Biochemist: A phenylalanine sits among charged residues in a loop of our target, the acyl-coenzyme A thioesterase PaaI from Bacteroidota. The binder is a nanobody, and both chains are numbered sequentially, with no antibody scheme.

Target: MIVENHIQKDEFAKLIGIEILEAYNGYAKMRMPITKNHLNGLGSVQGGALFTLADYTMGAASNSMGGECVTLNAQIDYFRGKSEGVLISIAKPVKQGKTIILYDVEVRMEDTDQLIAVFRGTAFRKR

Starting nanobody: DVQLQASGGGSVQAGGSLRLSCVASQNIYDSDVLGWYRQVPGSQRERVALIFIDKTRYAGSVEGRFTISRDNAKNSIYLQMNNLKPEDSAVYYCRADIERAYWGQGTQVTVSS

Predicted structure:
Amino acid sequence: MIVENHIQKDEFAKLIGIEILEAYNGYAKMRMPITKNHLNGLGSVQGGALFTLADYTMGAASNSMGGECVTLNAQIDYFRGKSEGVLISIAKPVKQGKTIILYDVEVRMEDTDQLIAVFRGTAFRKR
Amino acid sequence: DVQLQASGGGSVQAGGSLRLSCVASQNIYDSDVLGWYRQVPGSQRERVALIFIDKTRYAGSVEGRFTISRDNAKNSIYLQMNNLKPEDSAVYYCRADIERAYWGQGTQVTVSS
């Protein structure tokens, strides 16, 4: 289930090939096949691409409950470099307030379930 | 395949402590991502703690009370749980991310008020 909203209009997410699989009730799941354009100079997915995937996943999750949510802050830990395969990103709320929603996002390999990065973020509900 | 054997669960009163252990059937290395998750019936598993090289991460609800550690010589992962609360009651699973994710079978922790 994918709630229709402004999240589908993110041109940067489209540019790097992020696919929305689910976005509803404060939850979101994304898929991003790794391409040559994601790779840094060492041949691994760039940390910025992983951050964008995780941040977009939180954005879709938070905005799936109505209103307009933006990222207030976030932190990411990178565990592994990958050069190929498909990334899955899942955002789940840790604590939901009226204005502040705390999220955990995990980025994993689709085939092995191997953990690639974890992201903690704060979504701010403007409206 | 890697087998993970979790142990150390049990019943304890609030404020008490428990130490969970998890033994892997193969060598574990600093480059492996090791963790503990927990699950209450009817809910999804939640991440409690991770360790990777010297970096540790905790769920906000357990920070300051729980400590993850490992002993690579013993292929073991530990979770020291102090000042336990009733809301910590769950089945605790160890997880190792090696070439793929591996899960232990879980150990029950029950905290009574």

Structural biologist: That is the target's Phe79, which the binder's Val33, Leu50 and Phe52 contact at the start. Every structure and outcome here is computed, not measured. Each mutant is built on the running best and compared with it.

Biochemist: What does glutamate 99 to glycine do in the binder's CDR3?

Structural biologist: Predicted binding is essentially unchanged. Either residue only grazes the target's Thr112 and Gln114, so the side chain seems to contribute little. We keep the starting design.

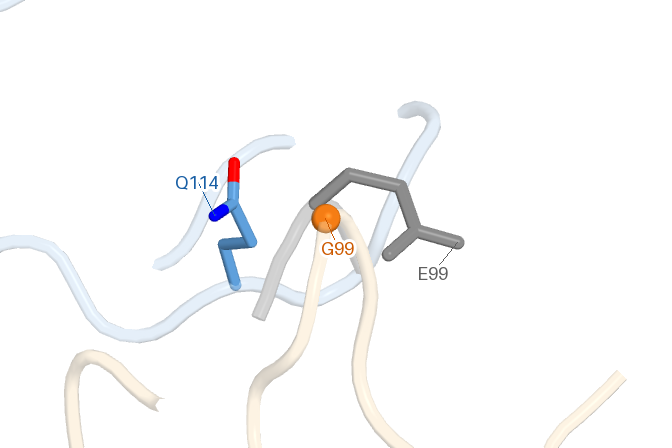
Glutamate 99 to glycine near target Gln114, with the old side chain gray, the new one orange and target residues blue. Here and below, any dashes link polar atoms that lie close in one sampled model; only those that persist from model to model count as bonds in the text.

Biochemist: And alanine 101 to tyrosine, in the same loop?

Structural biologist: That is predicted to destabilize the complex severely. The alanine lies against the target's Asp113 and forms a backbone hydrogen bond with Thr112. The mutant cannot be placed reliably, perhaps because the ring is too bulky here.

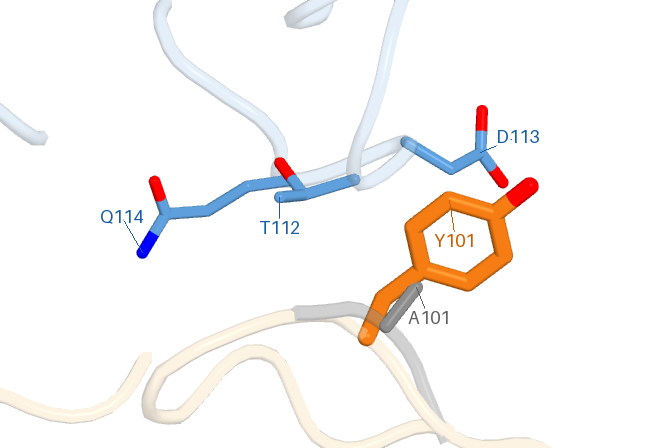
Alanine 101 to tyrosine, overlaid on the earlier pose, with target Thr112, Asp113 and Gln114.

Biochemist: How about phenylalanine 52 to leucine in CDR2, with glutamate 99 to glutamine?

Structural biologist: The pair is computed to be highly unfavorable, leaving no dependable binding mode. Since position 99 tolerates glycine, I suspect the loss of the ring that meets the target's Phe79, but neither mutation is tested alone.

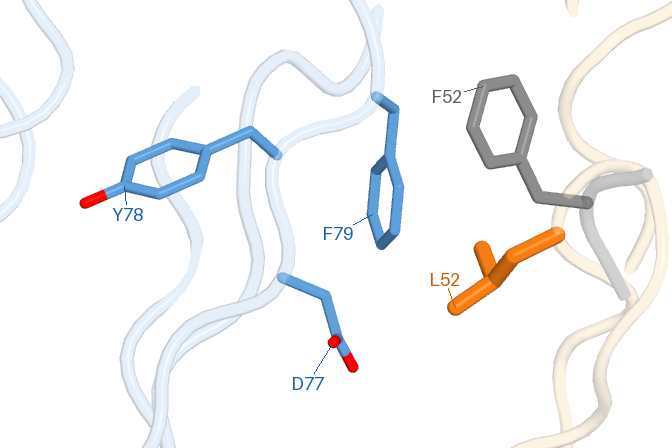
Phenylalanine 52 to leucine, with target Asp77, Tyr78 and Phe79.

Biochemist: What about arginine 57 to isoleucine in CDR2?

Structural biologist: The modelled interface improves, making this the running best. Arginine offers a hydrogen bond to the target's Gln75 and a salt bridge to Asp77. Isoleucine instead nestles against Asp77, Phe79 and Arg120. Burying a nonpolar side chain plausibly outweighs those polar links, which must compete with water.

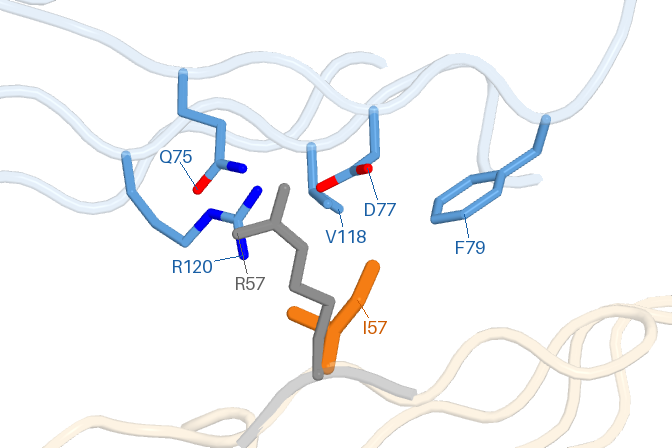
Arginine 57 to isoleucine, with target Gln75, Asp77, Phe79 and Arg120.

Biochemist: And arginine 95 to alanine, at the base of CDR3?

Structural biologist: It is expected to reduce affinity sharply, and no credible pose emerges. Although close to the like charge of the target's Arg108, the arginine touches Leu115 and holds Asp113 through a salt bridge and a hydrogen bond to its backbone. A methyl group presumably cannot replace that reach.

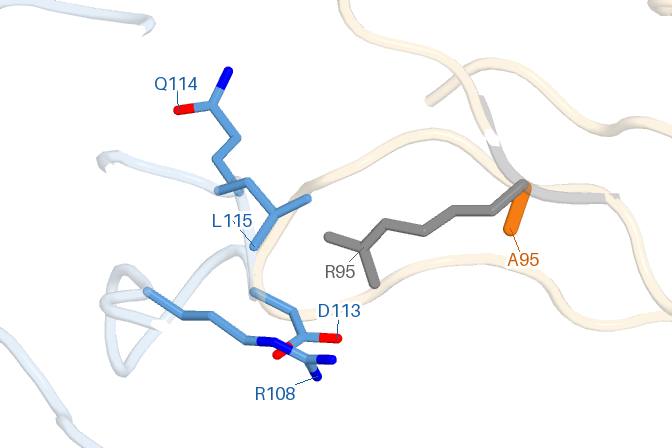
Arginine 95 to alanine, overlaid on the earlier pose, with target Arg108, Asp113 and Leu115.

Biochemist: Suppose we take arginine 95 to tyrosine and isoleucine 98 to leucine, both in CDR3.

Structural biologist: Together they are predicted to stabilize the complex, and both carry forward. Tyrosine gives up the links to the target's Asp113 but leans on Arg108 and hydrogen-bonds to it, as the binder's Tyr37 now does too. Position 98 keeps its backbone bonds to the target's Arg80 and Gln114. Relief of charge repulsion could explain the gain, though the credit belongs to the pair.

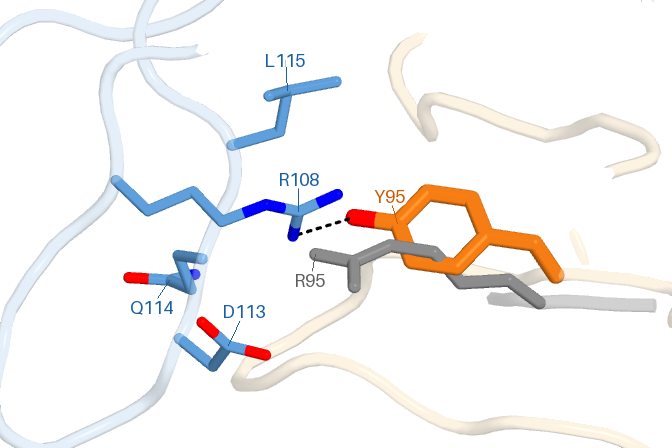
Arginine 95 to tyrosine, with target Arg108, Asp113 and Leu115.

Biochemist: What happens with lysine 55 to threonine in CDR2?

Structural biologist: Expected affinity stays about level, so lysine remains. Threonine loses the salt bridge to the target's Asp77 and finds no lasting partner, suggesting that this ion pair is dispensable.

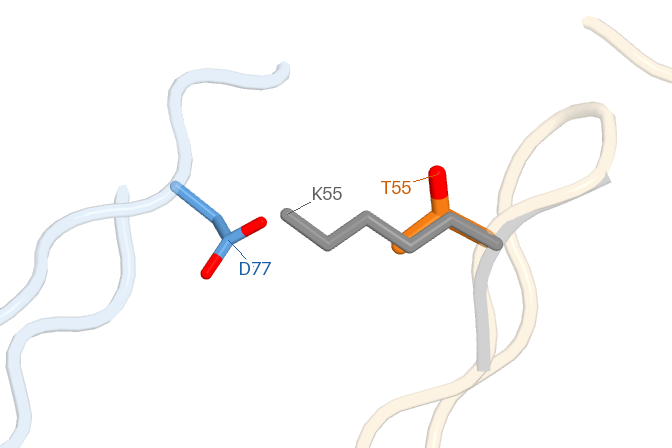
Lysine 55 to threonine, with target Asp77.

Biochemist: And aspartate 97 to histidine with arginine 100 to lysine, in CDR3?

Structural biologist: They are predicted to impair binding greatly, with no trustworthy pose. Asp97 pairs with the target's Arg80, touches Gln114 and hydrogen-bonds to the Leu115 backbone, whereas Arg100 just rests on Thr112. Losing the carboxylate seems the likelier cause, but it is not isolated.

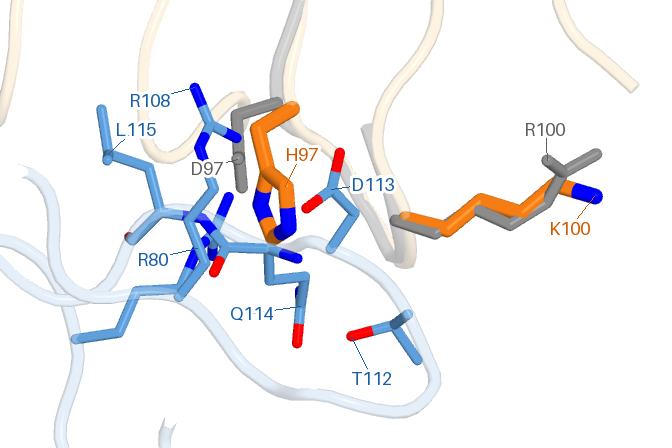
Aspartate 97 to histidine and arginine 100 to lysine, overlaid on the earlier pose, with target Arg80, Thr112, Gln114 and Leu115.

Biochemist: How does leucine 50 to alanine in CDR2 fare, with leucine 98 to isoleucine?

Structural biologist: The modelled interface deteriorates markedly. Alanine no longer reaches the target's Phe79, while position 98 retains its backbone bonds to Arg80 and Gln114. That points to lost hydrophobic contact, although reversing the mutation at 98 may also matter.

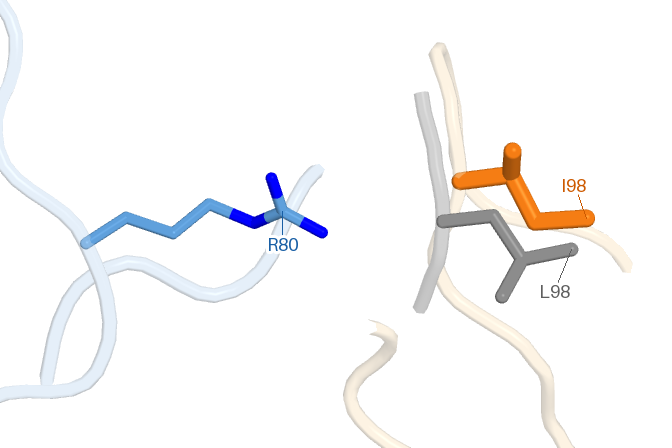
Leucine 98 to isoleucine, with target Arg80.

Biochemist: What about phenylalanine 52 to isoleucine plus aspartate 97 to glutamate?

Structural biologist: This is computed to be very unfavorable, and the binder's placement becomes uncertain. Isoleucine removes an aromatic partner of the target's Phe79. Glutamate keeps the charge but may be too long to fit between Arg80 and Leu115. Either could be responsible.

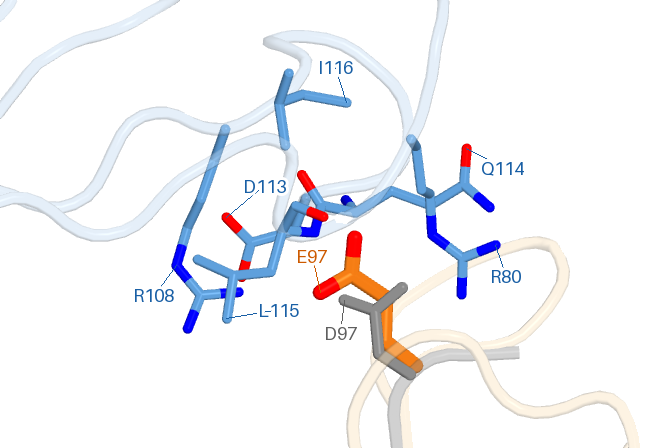
Aspartate 97 to glutamate, overlaid on the earlier pose, with target Arg80, Gln114 and Leu115.

Biochemist: And phenylalanine 52 to tryptophan with alanine 101 to isoleucine?

Structural biologist: A steep drop in affinity is expected, without a convincing pose. Both side chains grow, one beside the target's Phe79 and the other beside Asp113, so crowding at either site is plausible.

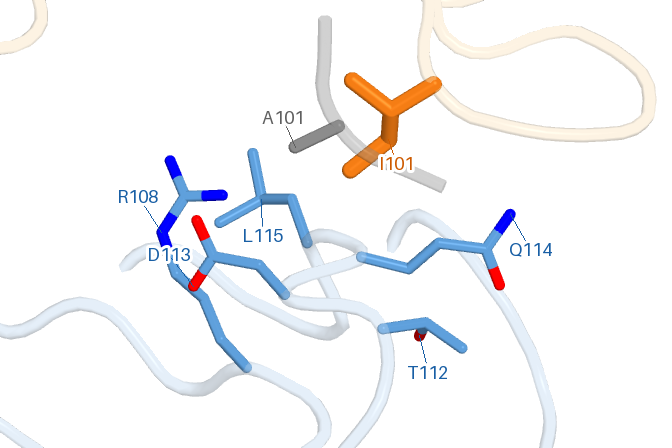
Alanine 101 to isoleucine, with target Arg108, Thr112 and Asp113.

Biochemist: What does tyrosine 29 to phenylalanine do in CDR1?

Structural biologist: It is computed to be neutral and is not kept. Neither ring makes sustained contact with the target, so the hydroxyl apparently matters little.

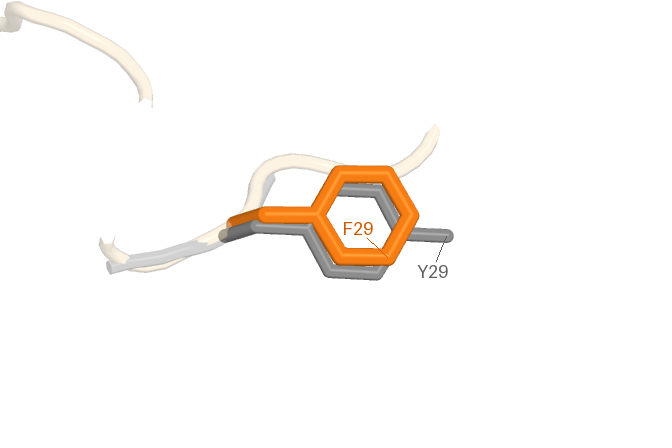
Tyrosine 29 to phenylalanine, with no target residue close enough to draw.

Biochemist: And isoleucine 57 to tyrosine?

Structural biologist: That is predicted to impair binding. Tyrosine still touches the target's Asp77 and Phe79 but loses Arg120. A compact, branched side chain seems to suit this spot better than either a flat ring or the original arginine.

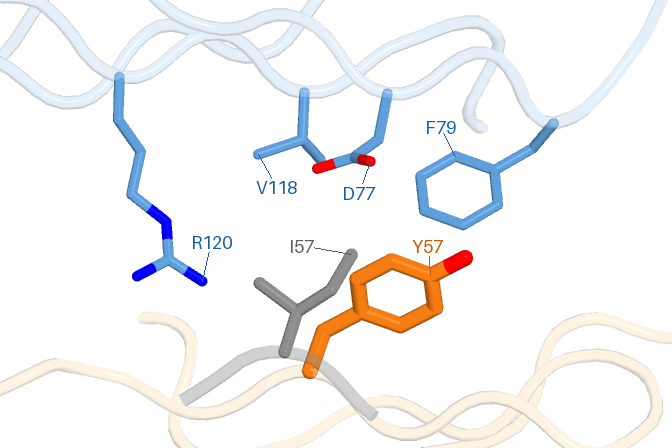
Isoleucine 57 to tyrosine, with target Asp77, Phe79 and Arg120.

Biochemist: How about isoleucine 53 to glutamate and tyrosine 58 to valine, in CDR2?

Structural biologist: The pair is expected to enhance affinity and joins the running best. Neither position engages the target consistently, before or after, so the contacts do not explain the gain.

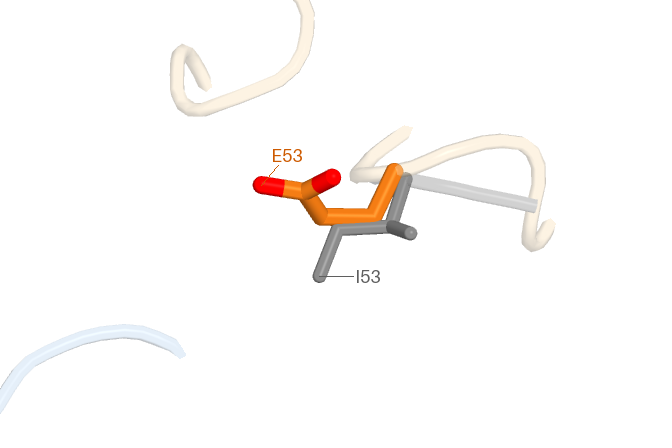
Isoleucine 53 to glutamate, with no target residue close enough to draw.

Biochemist: What of tyrosine 95 to asparagine with alanine 101 to glycine?

Structural biologist: They are predicted to destabilize the complex substantially. Asparagine keeps the hydrogen bond to the target's Arg108 but loses the ring's packing. Glycine keeps the backbone bond to Thr112 but no longer covers Asp113. A few new contacts appear elsewhere, yet apparently cannot offset the lost packing.

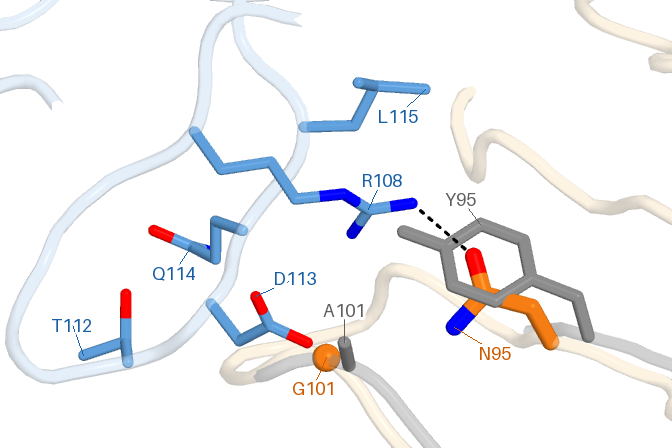
Tyrosine 95 to asparagine and alanine 101 to glycine, with target Arg108, Thr112 and Asp113.

Biochemist: And lysine 55 to arginine?

Structural biologist: The modelled interface scarcely changes in quality, so we keep lysine. Despite its charge, arginine does not maintain the salt bridge to the target's Asp77. As with threonine, the loss seems to cost little.

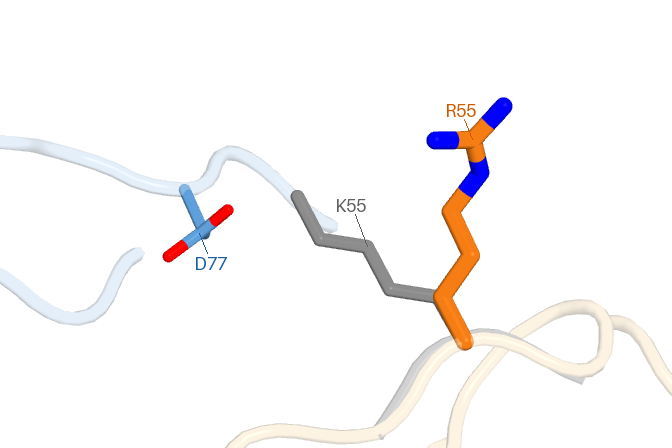
Lysine 55 to arginine, with target Asp77.

Biochemist: What about glutamate 99 to leucine with alanine 101 to arginine?

Structural biologist: A large loss of affinity is expected. Position 99 loses the backbone bond it now has to the target's Gln114. Arginine gains a salt bridge to Asp113, but drops the bond to Thr112 and presses against the positive Arg108. Bulk and repulsion may be the trouble, though leucine's share is unknown.

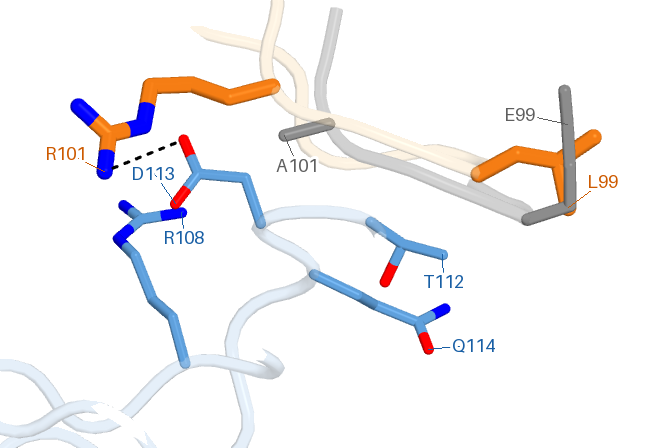
Glutamate 99 to leucine and alanine 101 to arginine, with target Arg108, Thr112, Asp113 and Gln114.

Biochemist: And alanine 101 to serine?

Structural biologist: Predicted binding holds steady, and alanine stays. Serine preserves the contacts with the target's Thr112 and Asp113, adding hydrogen bonds to Arg108 and the Asp113 backbone. Those may merely repay the cost of taking its hydroxyl out of water.

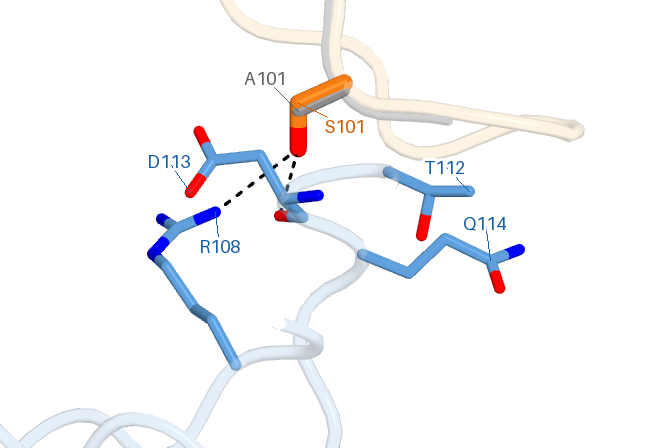
Alanine 101 to serine, with target Arg108, Thr112 and Asp113.

Biochemist: And alanine 101 to proline?

Structural biologist: Proline is predicted to improve binding and is kept. It stays against the target's Asp113 but, lacking an amide hydrogen, loses the bond to Thr112. Elsewhere, the binder's Asp97 gains a salt bridge to the target's Arg108 and its Leu50 reaches Val118, while some contacts fade, including Tyr95's packing against Arg108. The compact ring may stiffen CDR3 in a suitable shape.

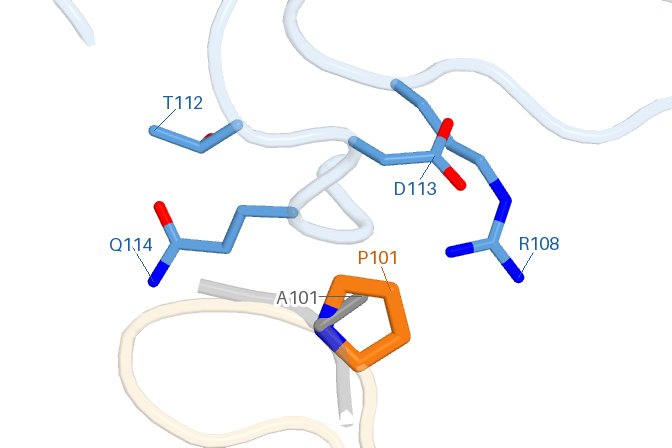
Alanine 101 to proline, with target Arg108, Thr112 and Asp113.

Biochemist: Which design is best overall?

Structural biologist: That proline mutant, which also carries Glu53, Ile57, Val58, Tyr95 and Leu98. It is computed to be far more favorable than the start, with a confidently modelled interface.

Final nanobody: DVQLQASGGGSVQAGGSLRLSCVASQNIYDSDVLGWYRQVPGSQRERVALIFEDKTIVAGSVEGRFTISRDNAKNSIYLQMNNLKPEDSAVYYCYADLERPYWGQGTQVTVSS

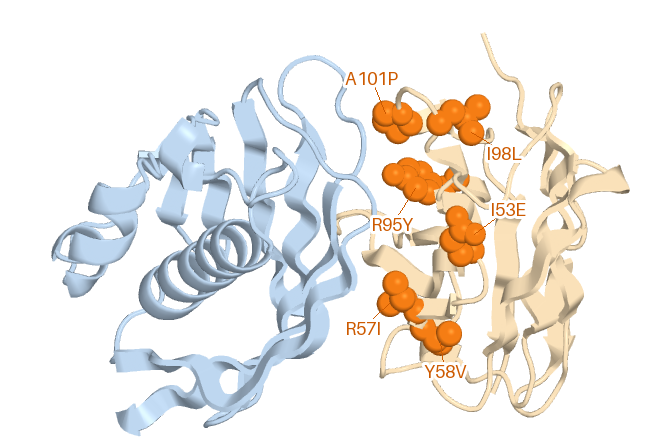
The final complex, with the target pale blue, the binder pale orange and side chains that differ from the start as orange spheres.

Biochemist: So what does this target want from a binder?

Structural biologist: The predictions favor hydrophobic cover for its Phe79, supplied by the binder's Val33, Leu50, Phe52 and Ile57. In CDR3, they favor Asp97 pairing with the target's Arg80 and Arg108, a large residue such as tyrosine at 95, and a compact one, ideally proline, at 101. The framework's Tyr37 and Arg47 remain untested, but provide polar partners for the target's Asp104, Glu106 and Arg108.

The models argue against bulk at binder position 101, alanine at 95 and tyrosine at 57. Every mutant altering 50, 52 or 97 is predicted to bind far more weakly, though always with a second mutation present. Extra polar contacts alone promise little; the predictions lean toward side chains that fit closely.